Designing a minibinder against gas vesicle protein K

The target was gas vesicle protein K from a Chloroflexota bacterium, or possibly one domain of it. Its site was mostly helical, a hydrophobic surface rich in leucine, valine and isoleucine and bordered by charged side chains.

Target sequence: MTTSDATKIELELREEIARLRSLLPERIDLAPEDIERGLAGLVLTLVEFLRQVLERQAIRRMEGDTLTDEEVERVGVALMRLEQKIGEIAEQFGLDHDDIQLRIAAAS

Starting binder, 94 residues: YSKSNSKSKIYNVLQELLEYFPKVLEELKEVIEDEIKRRKRRKKRRKRKRKARGRGRGGGDEDDEDLLEFLEALDSQEEMVMELFEEFMEKIKR

Predicted starting complex, target first:
């Protein structure tokens, strides 16, 4: 039950998850002092990637006039709050939000 | 060492994300569901005057199909993310 568009986004997400899953065991082998920060970095990278996927899906519906201006604002607020939560968690581990963006770019 | 010390921070973060991420997705789904309802009501009023756009023609027609696909994608993405987060938590426990 797929259109080519929704299927492409889902496949992209599955591929990124599979890639991160394959990387995770190797990073757990890092020094014990780095394990917690490394795992947090991987988790935040995945969540930020998913946020970007959701943003692309929402933007596509906004560009097609699928949502009203009010609905676009509601979607945008929800995604902004997720971005803020990611930043809050990153600070707990001493990770910068810019570091997470660089990890996503390097992983692509 | 085994219960909460070395793993408590990352474990708590994953728990927080497992709780928070579905709330974001639910908010998105509610927006989309509300729009689908609004379109069905508006299409009923306009289609009685103009049946060229055949809401019944598509059976959920192409406009609603995009929104329904988005809802299905959100459900699928939520399921995949939650499964992965639980896998991460299991690897941390080891």
């Amino acid at each position: 039950m797929t259109t080519s568009d929704a299927t492409k986004i889902e496949l992209e997400l599955r591929e990124e998850i599979a890639r991160l899953r394959s990387l995770l065991p190797e990073r757990i082998d890092l020094a014990p002092e780095d394990i917690e920060r490394g795992l947090a970095g991987l988790v935040l990278t995945l969540v930020e990637f998913l946020r970007q996927v959701l943003e692309r899906q929402a933007i596509r519906r906004m560009e097609g006039d699928t949502l009203t201006d009010e609905e676009v604002e509601r979607v945008g607020v929800a995604l902004m709050r997720l971005e803020q939560k990611i930043g809050e968690i990153a600070e707990q581990f001493g990770l910068d939000h810019d570091d997470i963006q660089l990890r996503i770019a390097a992983a692509s | 060492y085994s219960k909460s010390n070395s793993k408590s921070k990352i474990y708590n973060v994953l728990q927080e994300l497992l709780e928070y991420f579905p709330k974001v997705l639910e908010e998105l789904k509610e927006v989309i569901e509300d729009e689908i309802k609004r379109r069905k009501r508006r299409k009923k009023r306009r289609k009685r005057k103009r049946k060229a756009r055949g809401r019944g023609r598509g059976g959920g027609d192409e406009d609603d199909e995009d929104l329904l696909e988005f809802l299905e994608a959100l459900d699928s993405q939520e399921e995949m993310v939650m499964e992965l987060f639980e896998e991460f938590m299991e690897k941390i426990k080891r």

The binder laid two helices across this site. All structures and effects came from a prediction model, and no binding was measured. Each mutant was built on the best design so far, called the reference, and compared with it. Below, target residues are labelled as such, and all others belong to the binder.

1. L74A+L84V shortened two leucines in the second helix. L74 only grazed target L54 and Q57, while L84 rested on target I17, R21 and L46. The mutant ranked worse and was dropped. The model could not place it with confidence, so lost hydrophobic contact was only a possible explanation.

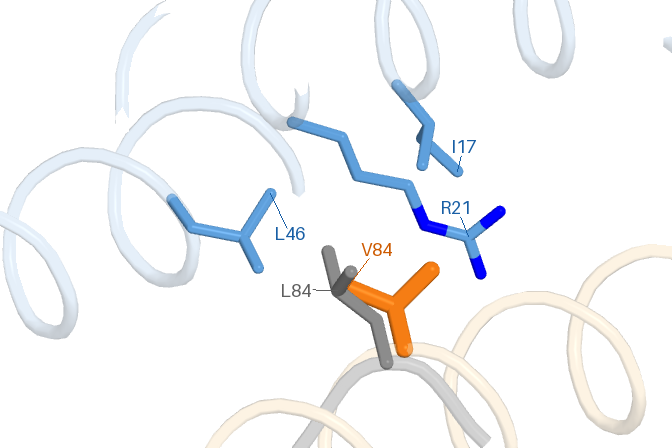
L84V beside target I17, R21 and L46, with the old side chain gray, the new one orange and target residues blue. These views use one predicted model apiece and draw its polar contacts as dashes; only those that persist from model to model count as bonds in the text.

2. D66E+Q77H+F88P altered three contacts. D66 had a backbone hydrogen bond to target R61, Q77 touched target L13 and hydrogen-bonded to target Q57, and F88 lay against target L24 and V43. The calculation disfavored the set, and no reliable pose emerged. Proline may have disrupted the helix, but its effect could not be separated from the others.

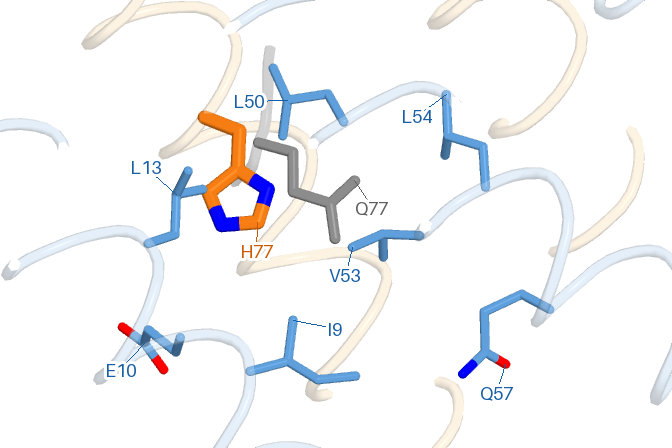
Q77H with target L13, L50, L54 and Q57.

3. I10L+V13A changed the start of the first helix. I10 sat against target E36, L39, A40 and F93, and V13 against target I89 and F93. This pair came out ahead in the prediction and became the reference. L10 kept the same neighbors without the backbone hydrogen bond to target E36, and A13 touched only target F93. The contacts did not explain the gain, though leucine and alanine generally suit helices better than beta-branched residues do.

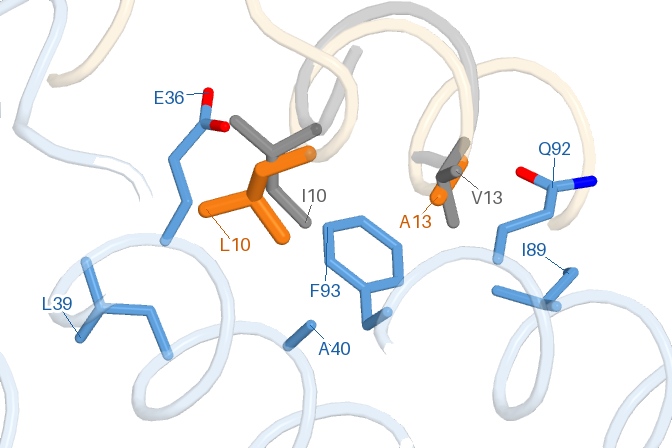
I10L+V13A with target E36, L39, A40, I89 and F93.

4. Y20T+A73E replaced a tyrosine lying across target R81, L82 and K85, and an alanine with no steady partner. By the model, the mutant was more likely to bind, and both swaps were kept. T20 retained only target K85, while E73 reached target A6 and hydrogen-bonded to target Q57. Either that added reach or the removal of a bulky ring could have helped.

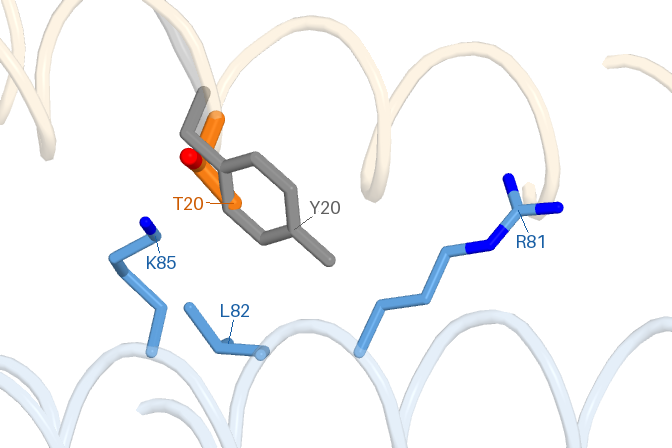
Y20T with target R81, L82 and K85.

5. In L10E+R39L+F88T, the old L10 contacted target E36, L39 and A40, R39 touched target T66, and F88 covered target L20, L24 and V43. The mutant ranked far worse and was discarded. Its placement was too uncertain to read contacts from. Plausibly, glutamate was repelled by target E36, and both it and threonine matched their hydrophobic surroundings poorly.

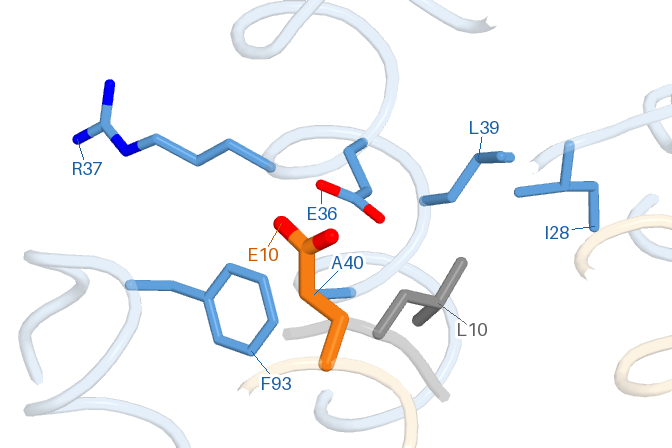
L10E laid onto the earlier design's pose, with target E36, L39, A40 and F93.

6. L28I+Q77L involved both helices, with L28 resting on target L54 and V75 and Q77 on target L13 and L50. The swaps were predicted to weaken binding, so the reference stood. I28 lost target V75, and although L77 kept both partners, nearby E73 lost its hydrogen bond to target Q57. Either loss might have contributed.

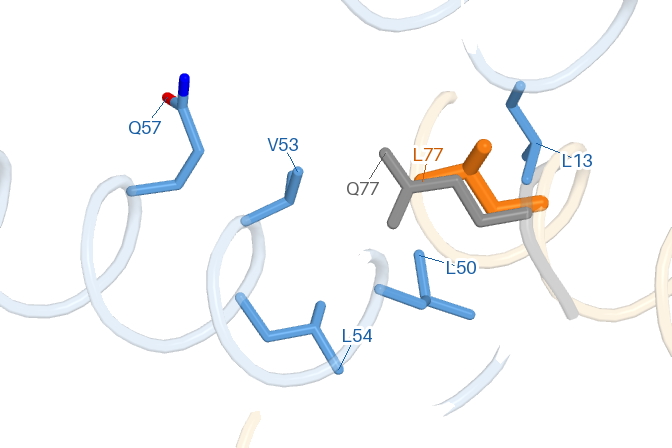
Q77L with target L13, L50, L54 and Q57.

7. K9R+E27D preserved both charges. K9 touched target F93 and hydrogen-bonded to the backbone of target Q92, while E27 touched target A78 and formed a salt bridge with target R81. The ranking hardly moved, and neither swap was kept. R9 reproduced the lysine's contacts and D27 held the salt bridge, suggesting that length mattered little here.

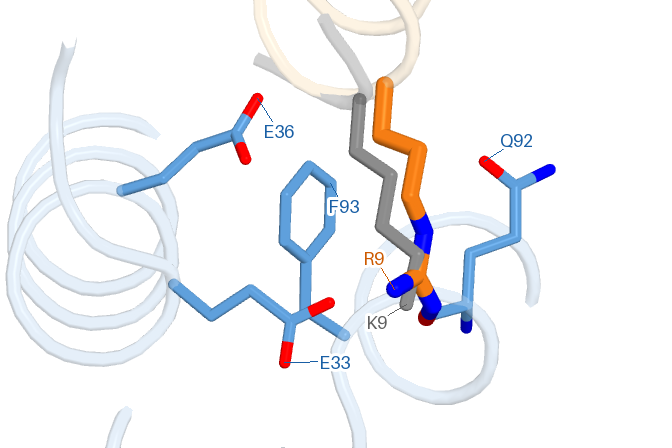
K9R with target E33, E36, Q92 and F93.

8. F88I alone replaced the ring that lay on target L20, L24 and V43. The calculation favored it, and it entered the reference. I88 kept target L20 and L24 but gave up target V43. Farther off, T20 gained target L82, V31 gained target L67, and E27 switched its salt bridge from target R81 to target R74. A smaller hydrophobic side chain may have let the whole binder settle differently.

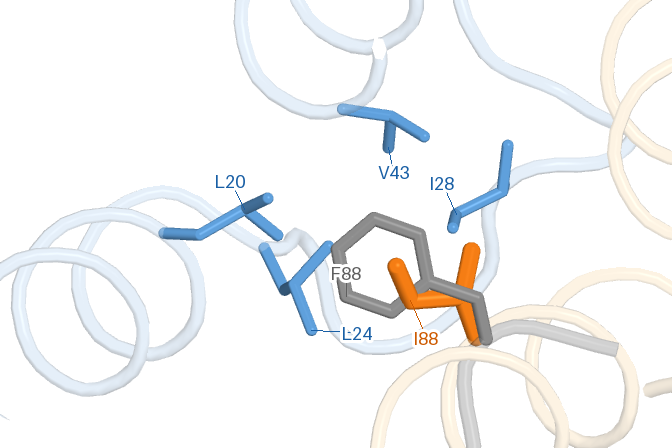
F88I with target L20, L24, I28 and V43.

9. E16H+L84M changed a glutamate that paired with target K85, close to the like charge of target E88, and a leucine on target I17 and L20. The mutant came out far behind in the prediction and was dropped. H16 made only glancing contact with target K85 and I89, whereas M84 kept its partners and added target L46. The lost salt bridge was the likelier cause, although neither swap was tested alone.

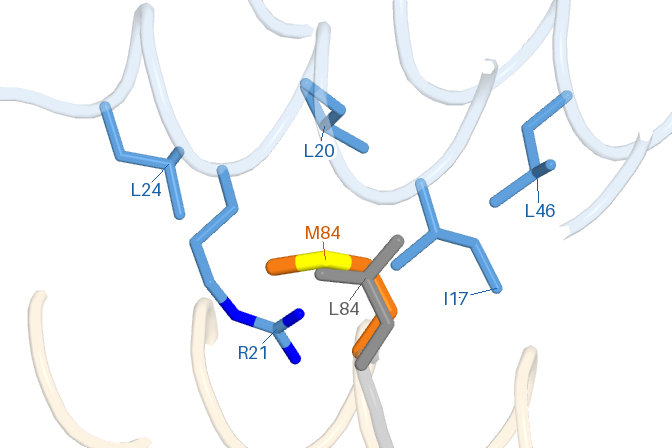
L84M with target I17, L20 and L46.

10. Before K9Q+V31I, K9 touched target F93 and made hydrogen bonds with target E36 and Q92, and V31 sat among target L67, E71 and V75. Predicted binding was about the same, leaving the reference in place. Q9 kept only target F93, and I31 added target R74. The changes may have been minor or may have cancelled.

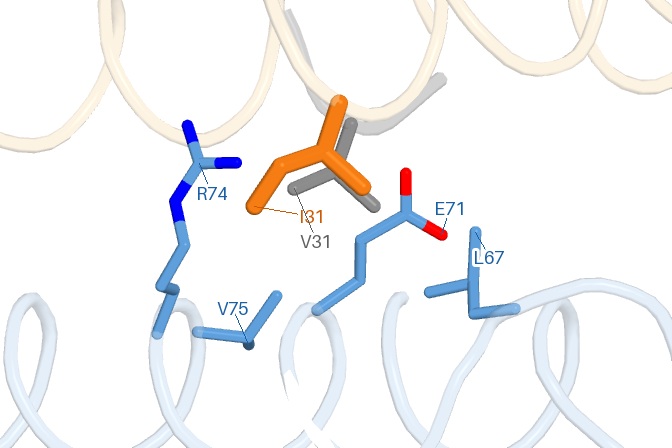
V31I with target L67, E71, R74 and V75.

11. L28I+I32T+F70Y acted where L28 met target L54 and V75, I32 had no steady partner, and F70 met target Q57 and R61. The mutant ranked better, and all three swaps were carried forward. I28 kept both contacts, and Y70 kept target Q57. Target R61 now hydrogen-bonded to T32 and formed a salt bridge with E35 in place of D66. This polar network was a plausible source of the gain, since L28I had also appeared in a disfavored mutant, but no swap was isolated.

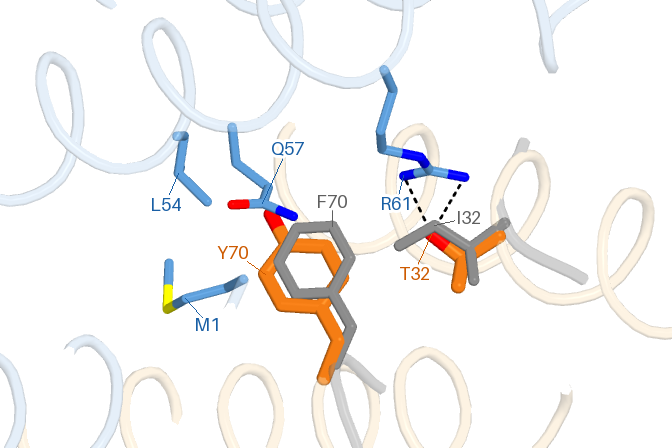
F70Y+I32T with target M1, L54, Q57 and R61.

12. L14F enlarged a leucine that rested on target V43. By the model, this mutant was less likely to bind, and leucine stayed. F14 still touched only target V43, while L10 lost its backbone hydrogen bond to target E36 and I88 lost target L20. The ring probably nudged its neighbors out of position.

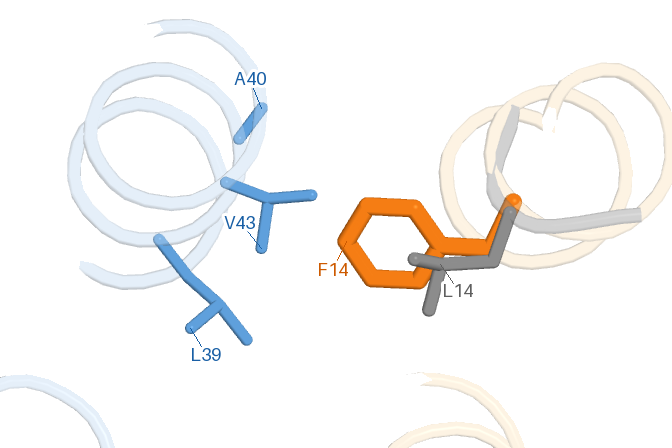
L14F with target L39, A40 and V43.

13. V24T+E27D altered a valine on target A78 and L82 and a glutamate that touched target A78 and paired with target R74. The calculation showed no real preference, and the pair was not adopted. Both new residues held the same partners, presumably because threonine resembles valine in shape and aspartate retains the charge.

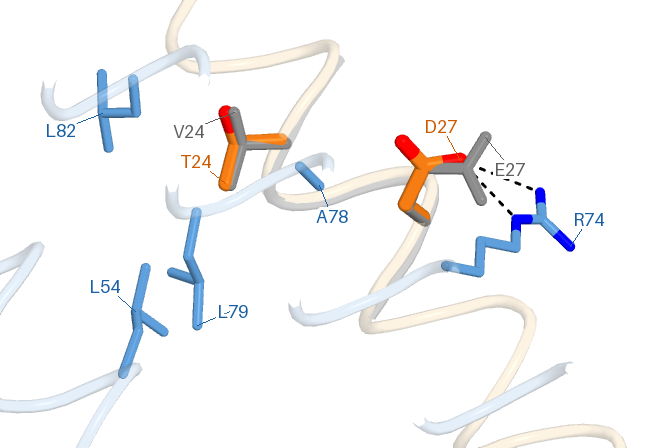
V24T+E27D with target R74, A78 and L82.

14. S6Q+E90D changed a loop residue and a second-helix residue, neither in steady contact with the target. The mutant ranked level with the reference, which was retained. Q6 and D90 also found no lasting partners, which likely explained the indifference.

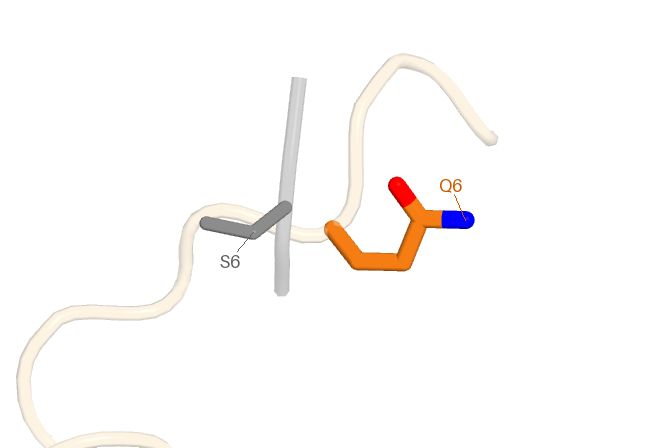
S6Q, with no target residue near enough to draw.

15. S6Q+L14F combined swaps at the free loop serine and the leucine on target V43. It came out behind in the prediction and was set aside. Q6 now reached target E33 and hydrogen-bonded to target E36, and F14 stayed on target V43. However, L10 lost target L39 and A40 along with its backbone hydrogen bond. Given mutant 12, the phenylalanine was the probable cause.

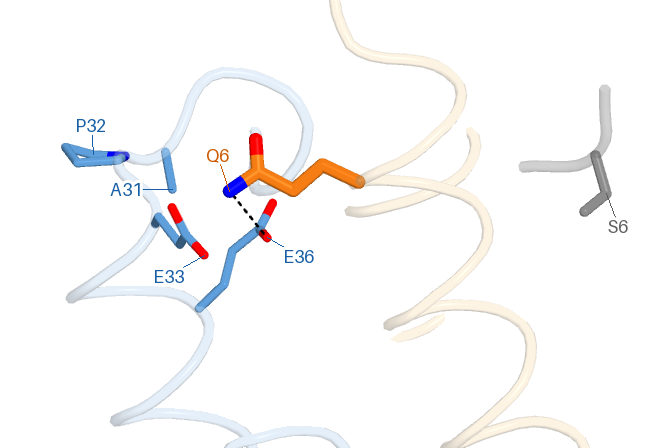
S6Q with the old binder laid onto the new pose, near target A31, P32, E33 and E36.

16. S6Q+D34A paired the same loop swap with removal of an aspartate lying near the like charge of target E71. Predicted binding was essentially unchanged, and the reference remained. Q6 had no steady contact, and A34 scarcely reached target E71. Any repulsion there had apparently cost little.

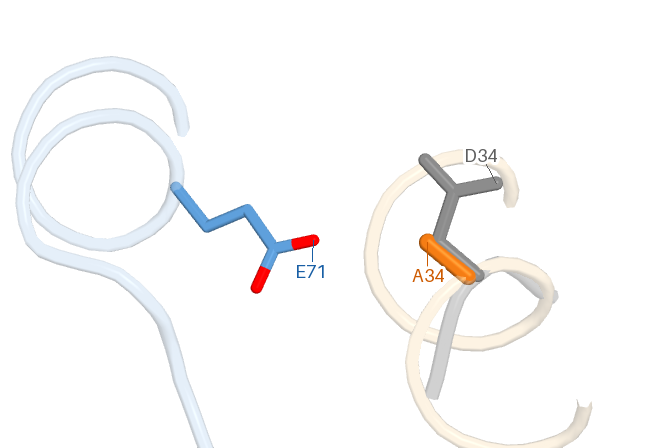
D34A with target E71.

17. V24T+E27D+L84F revisited the residues facing target R74, A78 and L82, and also enlarged the leucine on target I17 and L20. It ranked about the same and was not kept. T24 and D27 held their partners, and F84 added target R21, L24 and L46, while Q77 lost target L50. Comparison with mutant 13 suggested that position 84 had room for a ring but gained nothing from it.

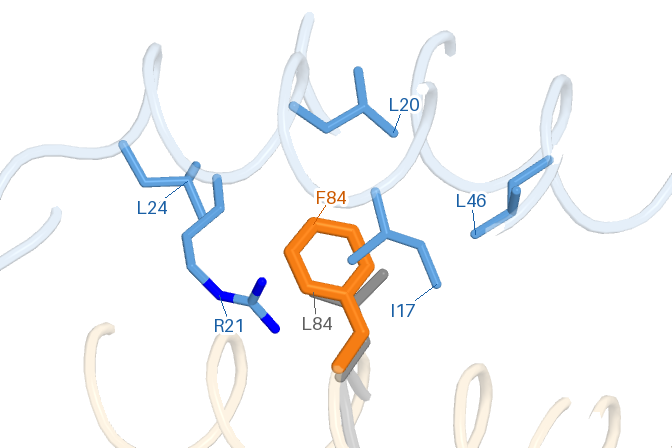
L84F with target I17, L20, R21, L24 and L46.

18. L10I+R94Y restored isoleucine where L10 touched target E36, L39 and A40, and replaced a terminal arginine near the like charge of target R27. The prediction was roughly a tie, so the reference stood. I10 added target L30 and F93, and Y94 had no steady partner. Position 10 seemed to accept either isomer, hinting that V13A had mattered more in mutant 3.

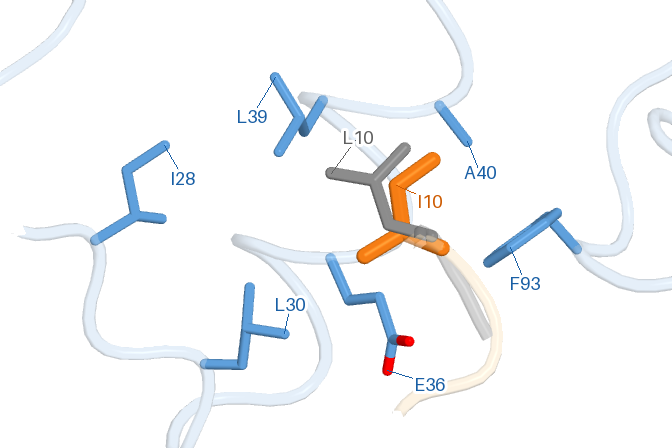
L10I with target L30, E36, L39, A40 and F93.

The best design overall was mutant 11, which carried I10L+V13A+Y20T+L28I+I32T+F70Y+A73E+F88I. It ranked far better than the start, and its interface was predicted with confidence.

Final sequence: YSKSNSKSKLYNALQELLETFPKVLEEIKEVTEDEIKRRKRRKKRRKRKRKARGRGRGGGDEDDEDLLEYLEELDSQEEMVMELFEEIMEKIKR

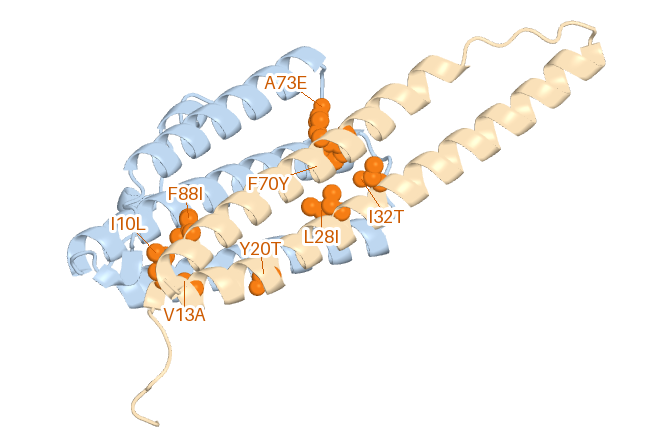
The final complex, with the target pale blue, the binder pale orange and side chains that differ from the start as orange spheres.

For this target, the predictions favored two helices with hydrophobic faces. On the first, L10, A13, L14 and L17 covered target L39, A40, V43, V47, I89 and F93, while F21, V24, L25, I28 and V31 continued across target L50, L54, V75 and L82. On the second, M80, L84, F85 and I88 covered target L13, I17, L20, L24 and V47. Several of these positions were never varied. Where they were, the model preferred leucine to phenylalanine at 14 and isoleucine to phenylalanine at 88, and accepted leucine or isoleucine at 10 and leucine or phenylalanine at 84. Smaller residues at 13 and 20 were favored in combination with other swaps.

Around that core, the favored design met the target's positive charges with acids: E16 with target K85, E27 and E30 with target R74, E35 with target R61, and E87 with target R21. T32 added a hydrogen bond to target R61. The swaps tried at 6, 9, 24, 27, 31, 34, 90 and 94 appeared to matter little.

The predictions argued most directly against a ring at 14. With less certainty, because the swaps came in groups, they also argued against an acid at 10, proline or threonine at 88, replacing Q77, and giving up the salt bridge at 16.